Leucine-rich helices interspersed with charged and polar groups pose a chemical problem: a binder must cover oily surface without stranding a charge away from water. Such is this site on an RCK N-terminal domain-containing protein from Bacillaceae. All structures and outcomes here are a structural model's predictions, plausible but unverified by experiment.

Target: MRFEGMNHIIIIGWSEKAKAAVQEIIKIDQTIDIVVINNAERAPVIEEQERLIYIGGNATDEEILLHANLPKSKGILIFAEERIQANYSIKDSLLVDGKTLLVATVITLMKEKMNLPVPVIAEITSHQHIQLFKDVKVNEFILTKGIISSKIVKSLFPA

Starting 72-residue minibinder: MRRGNLEVELYDYIADPDDPDDEDNLYAVFEVINYKKGYVYREYFKKKYLNDEGYRRLYRAMEIFFEMYELQ

Here is the predicted structure of the unmutated complex.
Amino acid sequence: MRFEGMNHIIIIGWSEKAKAAVQEIIKIDQTIDIVVINNAERAPVIEEQERLIYIGGNATDEEILLHANLPKSKGILIFAEERIQANYSIKDSLLVDGKTLLVATVITLMKEKMNLPVPVIAEITSHQHIQLFKDVKVNEFILTKGIISSKIVKSLFPA
Amino acid sequence: MRRGNLEVELYDYIADPDDPDDEDNLYAVFEVINYKKGYVYREYFKKKYLNDEGYRRLYRAMEIFFEMYELQ
Repeated sequence: MRFEGMNHIIIIGWSEKAKAAVQEIIKIDQTIDIVVINNAERAPVIEEQERLIYIGGNATDEEILLHANLPKSKGILIFAEERIQANYSIKDSLLVDGKTLLVATVITLMKEKMNLPVPVIAEITSHQHIQLFKDVKVNEFILTKGIISSKIVKSLFPA
Repeated sequence: MRRGNLEVELYDYIADPDDPDDEDNLYAVFEVINYKKGYVYREYFKKKYLNDEGYRRLYRAMEIFFEMYELQ
């Protein structure tokens, strides 16, 4: 499925924080479309919002990002996958942030090649991973241990 | 390029099967080998988004992701 609109927000990963972020976006701008990219086997029901569009696929696939019309978007939020966070071990934090890093790297490379000013904000779940993101020039991230989704969303809306 | 038990290597360039005649629309094929766990798999990214620095950053991101995956 291809999204044909513009000035929308792309959300990658469907978690409780992502659901809360949708509500915050709507409070700020009731007219904005929201495109969710999530794993192909999960096509969540869009019962609450007419302007919430789902695209199933792997966010490291540039064609999926183009189907979400990344070049015409207002911004991109990458949330840590909720299923991985359900495990309470240190391995879960490492696994989650590694996937986020790969997705963010692909998006950043696309943005640079296409000279797009679209901001990308990545959720990092562990402070120890900040340097790994910097190593690959992913410099726009929020450490979310204890942070609510409104802070992440507000990064896309200046003052 | 090998780091510990992982090797990530640009293996080939292949045509997009949906547009096989467009040389600007090639996939760069990266081969990922985990020598400790004994598996090999391939990842595909569009060549047109990769310059020399982009290849280095993508190699590093894949190494990090697959090292973390190995800890599973």

Mutated residues always belong to the binder, and the residues they touch belong to the target.

## Mutant 1

The starting design has no reliable pose, so its contacts are unknown. With lysine in place of strand residue Phe45 and glutamate in place of terminal Gln72, is predicted binding stronger or weaker?

Result: Much stronger, and both mutations carry forward. Lys45 hydrogen-bonds to the backbone of Thr60 and rests against Val106, which may help settle the binder, although Glu72 sits near the like-charged Asp92.

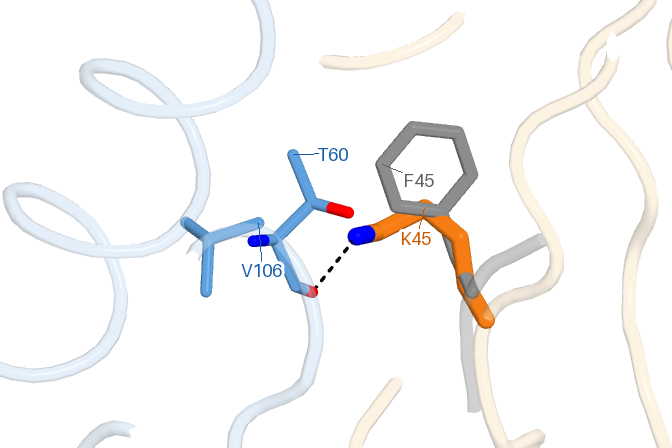
Lysine (orange) in place of Phe45 (gray, overlaid on the new pose), with target Thr60 and Val106 (blue). Here and below, any dashes link polar atoms that lie close in one sampled model; the text counts only contacts that most of the models share.

## Mutant 2

Leu26 makes no lasting contact, while on the binder's helix Arg60 pairs with Asp135 and Ala61 touches Leu101. Are glutamine, asparagine and aspartate in their respective places likely to strengthen binding?

Result: No, they probably weaken it greatly. No dependable pose remains. Pressing a carboxylate against Leu101 is one plausible cost.

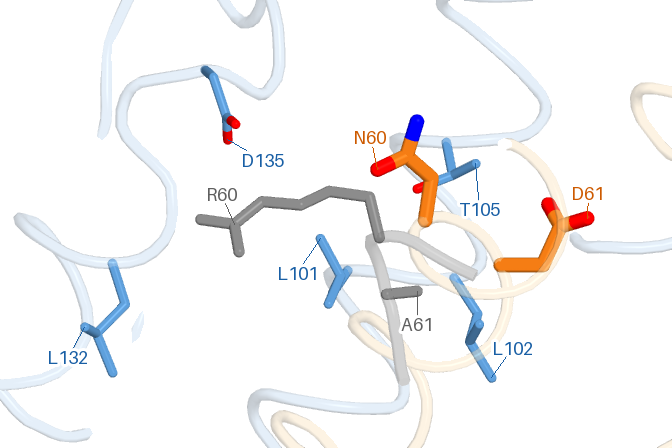
Asparagine and aspartate in place of Arg60 and Ala61, overlaid on the earlier pose near target Leu101 and Asp135.

## Mutant 3

Helical Ile64 contacts Leu101 and Phe133, and Glu72 lies near Asp92. Does valine in place of Ile64, with glutamine in place of Glu72, gain or lose predicted affinity?

Result: It loses a great deal. Val64 touches Leu101 and Leu132 but no longer Phe133, and Gln72 only grazes Asp92 and Leu94. The shorter valine may underfill its hydrophobic patch.

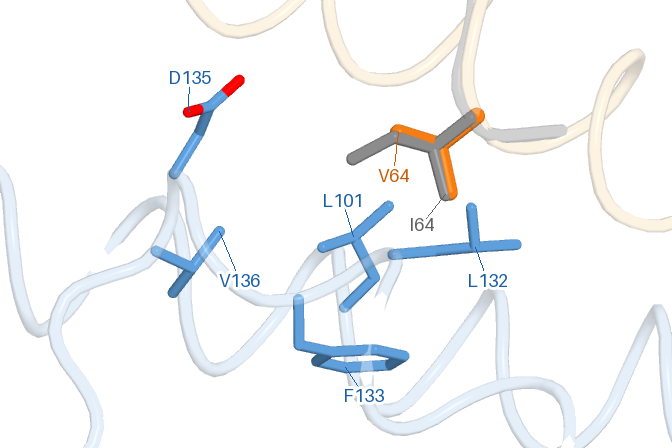
Valine in place of Ile64, with target Leu101, Leu132 and Phe133.

## Mutant 4

Asn34 has no persistent partner, and helical Glu53 leans on Leu109 near the like-charged Glu112. With aspartate in place of Asn34 and alanine in place of Glu53, is modelled binding stronger or weaker?

Result: Far weaker, with no trustworthy pose. Any relief from repulsion may be outweighed by lost contact with Leu109, or by the added aspartate.

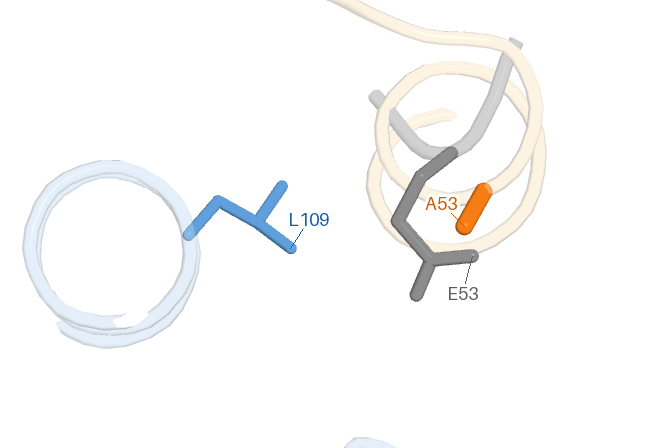
Alanine in place of Glu53, with target Leu109.

## Mutant 5

Tyr41 lies against Leu95 and Lys99, Gly54 brushes Leu109, and Phe65 nestles among Leu94, Gly98, Leu101 and Leu102. Are arginine, asparagine and tyrosine in their respective places likely to strengthen binding?

Result: No, they probably weaken it sharply. The pose becomes uncertain. A charge at 41 and a hydroxyl at 65 may both suit their leucine neighbors poorly.

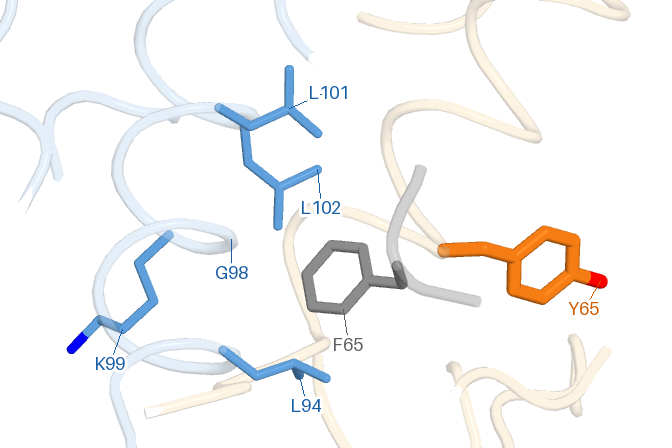
Tyrosine in place of Phe65, overlaid on the earlier pose near target Leu94, Gly98, Leu101 and Leu102.

## Mutant 6

Pro17 occupies a loop with no lasting contact, Lys45 touches Thr60 and Val106, and Glu72 neighbors Asp92. Do glutamate, phenylalanine and glutamine in their respective places gain or lose predicted affinity?

Result: They gain considerably, and this becomes the best design so far. Phe45 covers Thr60, Leu102 and Val106, while Gln72 hydrogen-bonds to Asp92 and touches Leu94. Both look chemically apt, yet both simply restore the starting residues. The only net mutation, Glu17, has no steady partner, so contacts do not explain the advance over the start.

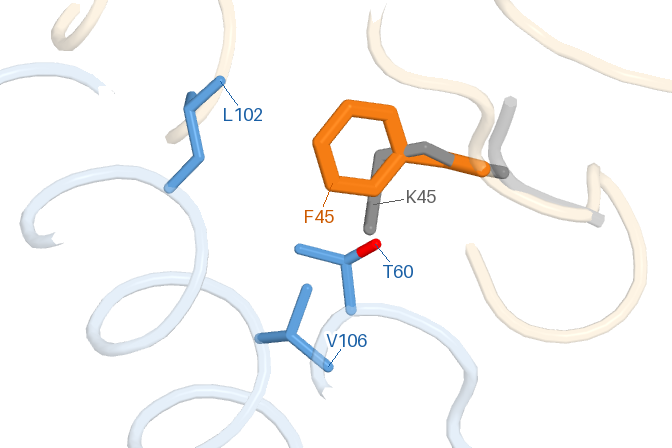
Phenylalanine in place of Lys45, with target Thr60, Leu102 and Val106.

## Mutant 7

Strand residue Tyr39 touches Ile90 and Leu95 and hydrogen-bonds to Asp92. Tyr41 now meets Leu95 and Leu102, and helical Glu67 meets Leu132. With valine, histidine and tyrosine in their respective places, is predicted binding stronger or weaker?

Result: Much weaker. The binder shifts, and none of the new residues keeps a steady contact. Losing both strand tyrosines may unmoor this edge.

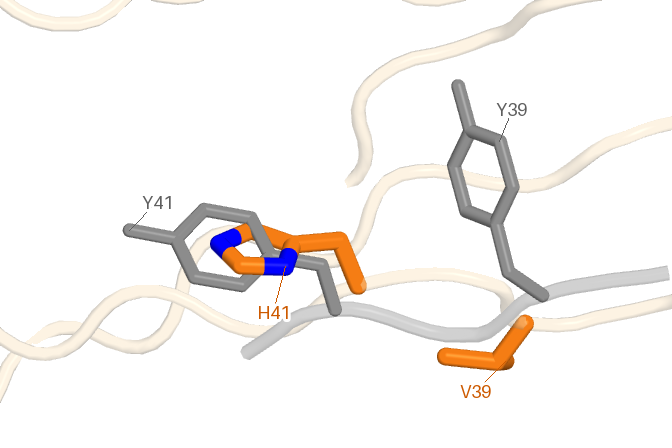
Valine and histidine in place of Tyr39 and Tyr41, with the old binder overlaid on the new pose and no target residue near enough to draw.

## Mutant 8

Strand residue Glu43 hydrogen-bonds to Asn58 and Thr60 and touches Leu102, while Ile64 meets Leu101 and Phe133. Is methionine in place of Glu43, with serine in place of Ile64, likely to strengthen binding?

Result: No, it probably weakens it severely. No clear pose emerges. Methionine cannot reproduce the carboxylate's hydrogen bonds and serine offers little oily surface, so either could be responsible.

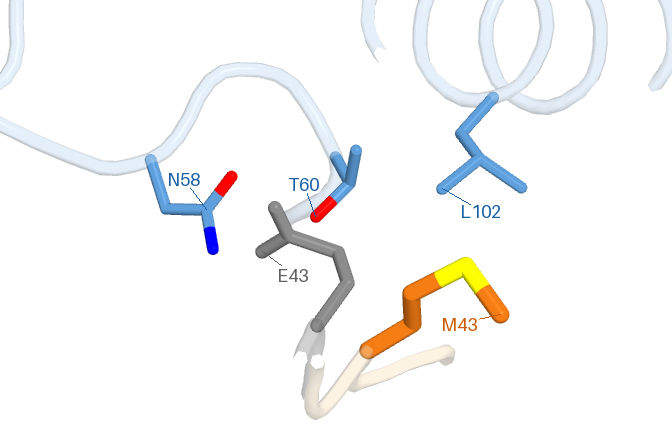
Methionine in place of Glu43, with target Asn58, Thr60 and Leu102.

## Mutant 9

Tyr39 bonds to Asp92, Tyr41 covers Leu95 and Leu102, and Gly54 skims Leu109. Do glutamate, phenylalanine and glutamate in their respective places gain or lose predicted affinity?

Result: They lose heavily, leaving no reliable pose. Glu39 would face Asp92 with a like charge, a likelier problem than the conservative mutation at 41.

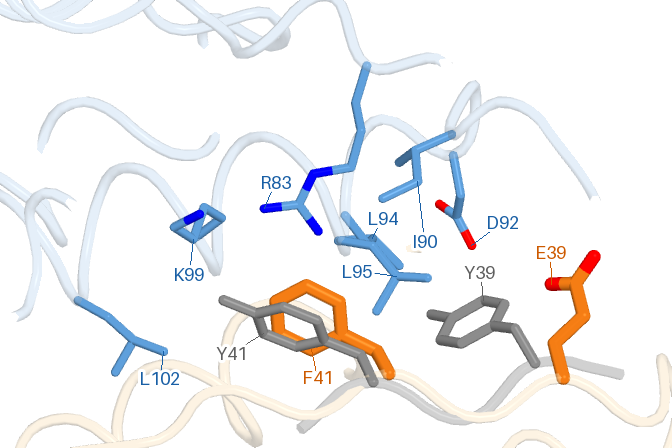
Glutamate and phenylalanine in place of Tyr39 and Tyr41, with target Ile90, Asp92, Leu95 and Leu102.

## Mutant 10

Tyr41 rests on two leucines, and Arg60 forms a salt bridge with Asp135. With leucine in place of Tyr41 and histidine in place of Arg60, is modelled binding stronger or weaker?

Result: Neither; it is about on par with the best design so far, which is retained. Leu41 keeps the Leu95 contact, and His60 hardly reaches Asp135. Neither the ring nor the salt bridge seems essential.

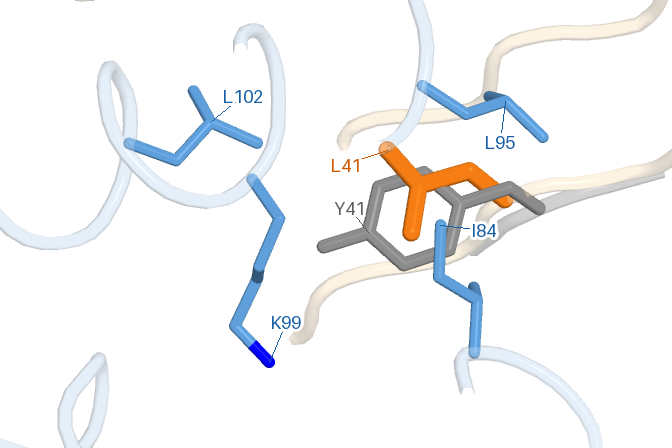
Leucine in place of Tyr41, with target Leu95, Lys99 and Leu102.

## Mutant 11

Strand residue Leu6 touches Leu94. Loop residue Tyr49 lies along Glu62 and Glu63, hydrogen-bonding to Glu63 and, through its backbone, to Lys113. Are serine and isoleucine in their respective places likely to strengthen binding?

Result: No, they probably weaken it greatly. The pose is unresolved. Isoleucine has no hydroxyl to offer Glu63, and serine may leave Leu94 less covered.

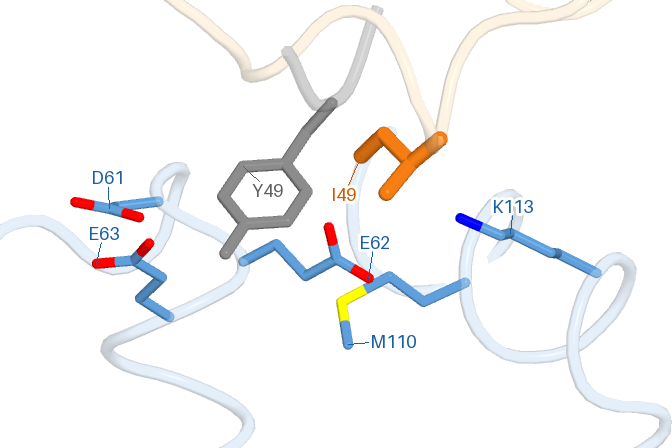
Isoleucine in place of Tyr49, with target Glu62, Glu63 and Lys113.

## Mutant 12

Helical Arg57 hydrogen-bonds to Thr108, lies against Leu109 and pairs with Glu112, while Arg60 pairs with Asp135. Does phenylalanine in place of Arg57, with asparagine in place of Arg60, gain or lose predicted affinity?

Result: It loses substantially, with no dependable pose. Since position 60 tolerates histidine, losing Arg57's polar network is the likelier cause, though asparagine may contribute.

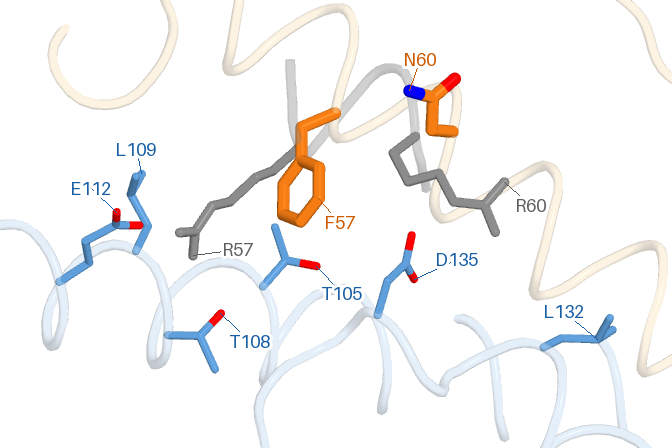
Phenylalanine and asparagine in place of Arg57 and Arg60, overlaid on the earlier pose near target Thr108, Glu112 and Asp135.

## Mutant 13

Glu43 bonds to Asn58 and Thr60, Glu53 touches Leu109, and helical Leu58 grazes Leu102 and Thr105. With aspartate in place of all three, is predicted binding stronger or weaker?

Result: Far weaker, and the binder's placement is uncertain. Asp43 may fall short of its partners, while Asp58 brings charge to an oily position.

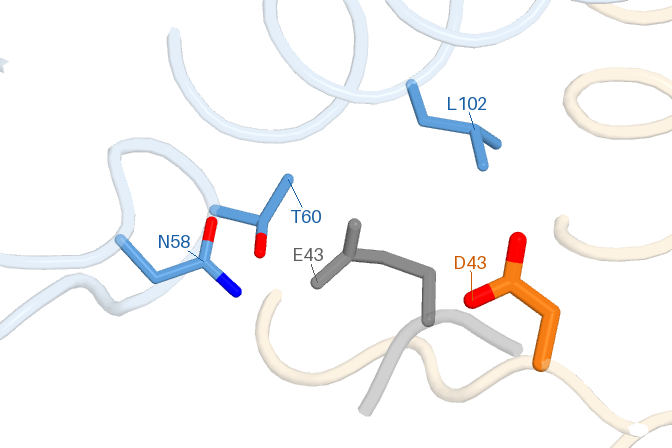
Aspartate in place of Glu43, overlaid on the earlier pose near target Asn58, Thr60 and Leu102.

## Mutant 14

Asn34 now brushes Asp92, Ile64 meets Leu101 and Phe133, and Glu67 meets Leu132. Are aspartate, asparagine and glutamine in their respective places likely to strengthen binding?

Result: No, they probably weaken it markedly. Asp34 has no steady partner, and Gln67 keeps Leu132. Asn64 hydrogen-bonds to Leu132's backbone but gives up Leu101 and Phe133, apparently a poor trade.

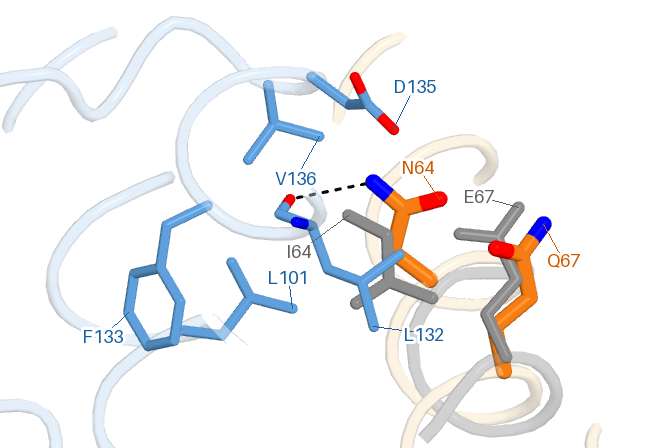
Asparagine and glutamine in place of Ile64 and Glu67, with target Leu101, Leu132 and Phe133.

## Mutant 15

Loop residue Leu50 skims Leu109, and helical Met68 reaches Leu94, His129, Leu132 and Phe133. Does phenylalanine in place of Leu50, with valine in place of Met68, gain or lose predicted affinity?

Result: It loses a great deal, and no clear pose remains. Short, branched valine probably cannot span the pocket that flexible methionine fills.

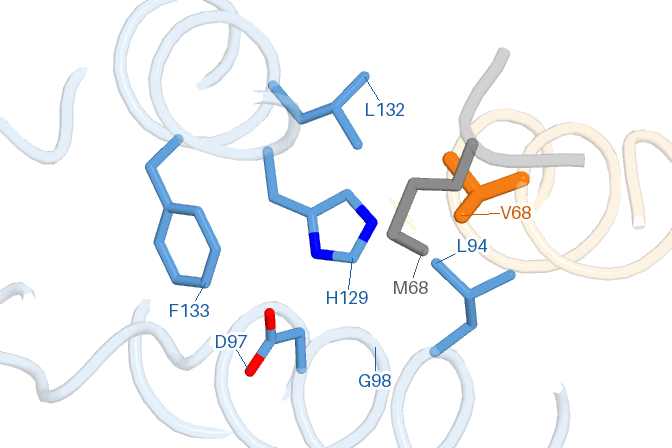
Valine in place of Met68, with target Leu94, His129, Leu132 and Phe133.

## Mutant 16

Glu43 bonds to Asn58 and Thr60, and Arg57 to Thr108 and Glu112. With aspartate in place of both, is modelled binding stronger or weaker?

Result: Much weaker, without a trustworthy pose. Asp57 would turn attraction to Glu112 into repulsion, and Asp43 may again be too short.

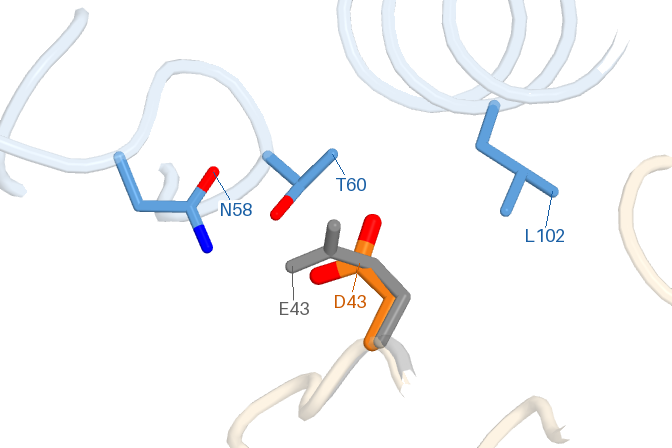
Aspartate in place of Glu43, overlaid on the earlier pose near target Asn58, Thr60 and Leu102.

## What the target wants

The overall best is mutant 6, predicted to bind far better than the start, from which it differs only by glutamate in place of Pro17.

Final design: MRRGNLEVELYDYIADEDDPDDEDNLYAVFEVINYKKGYVYREYFKKKYLNDEGYRRLYRAMEIFFEMYELQ

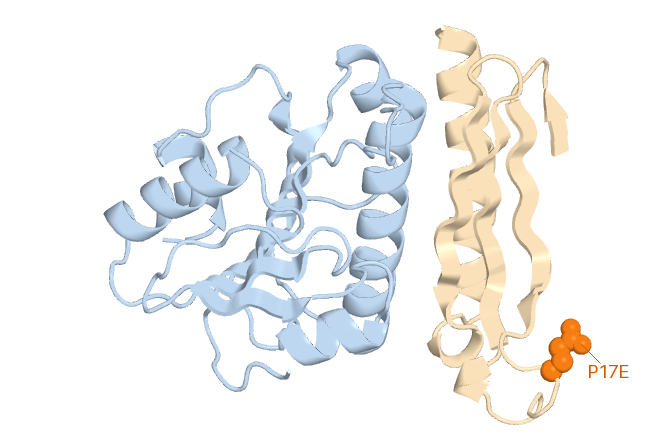
The final complex, with the target pale blue, the binder pale orange and Glu17 as orange spheres.

The predictions favor a hydrophobic center: the binder's Phe45, Ala61, Ile64, Phe65 and Met68 covering the target's Leu94, Leu101, Leu102, Val106 and Phe133. Around it they favor polar side chains with enough reach: binder Tyr39 and Gln72 for Asp92, Glu43 for Asn58 and Thr60, Tyr49 for Glu63, and Arg57 for Thr108 and Glu112. Binder positions 41 and 60 allow some latitude, accepting leucine and histidine together.

The predictions disfavor shortened or polar side chains in the center, and acids facing the target's Asp92 or Glu112. Every mutant combines several mutations, so these preferences remain inferences.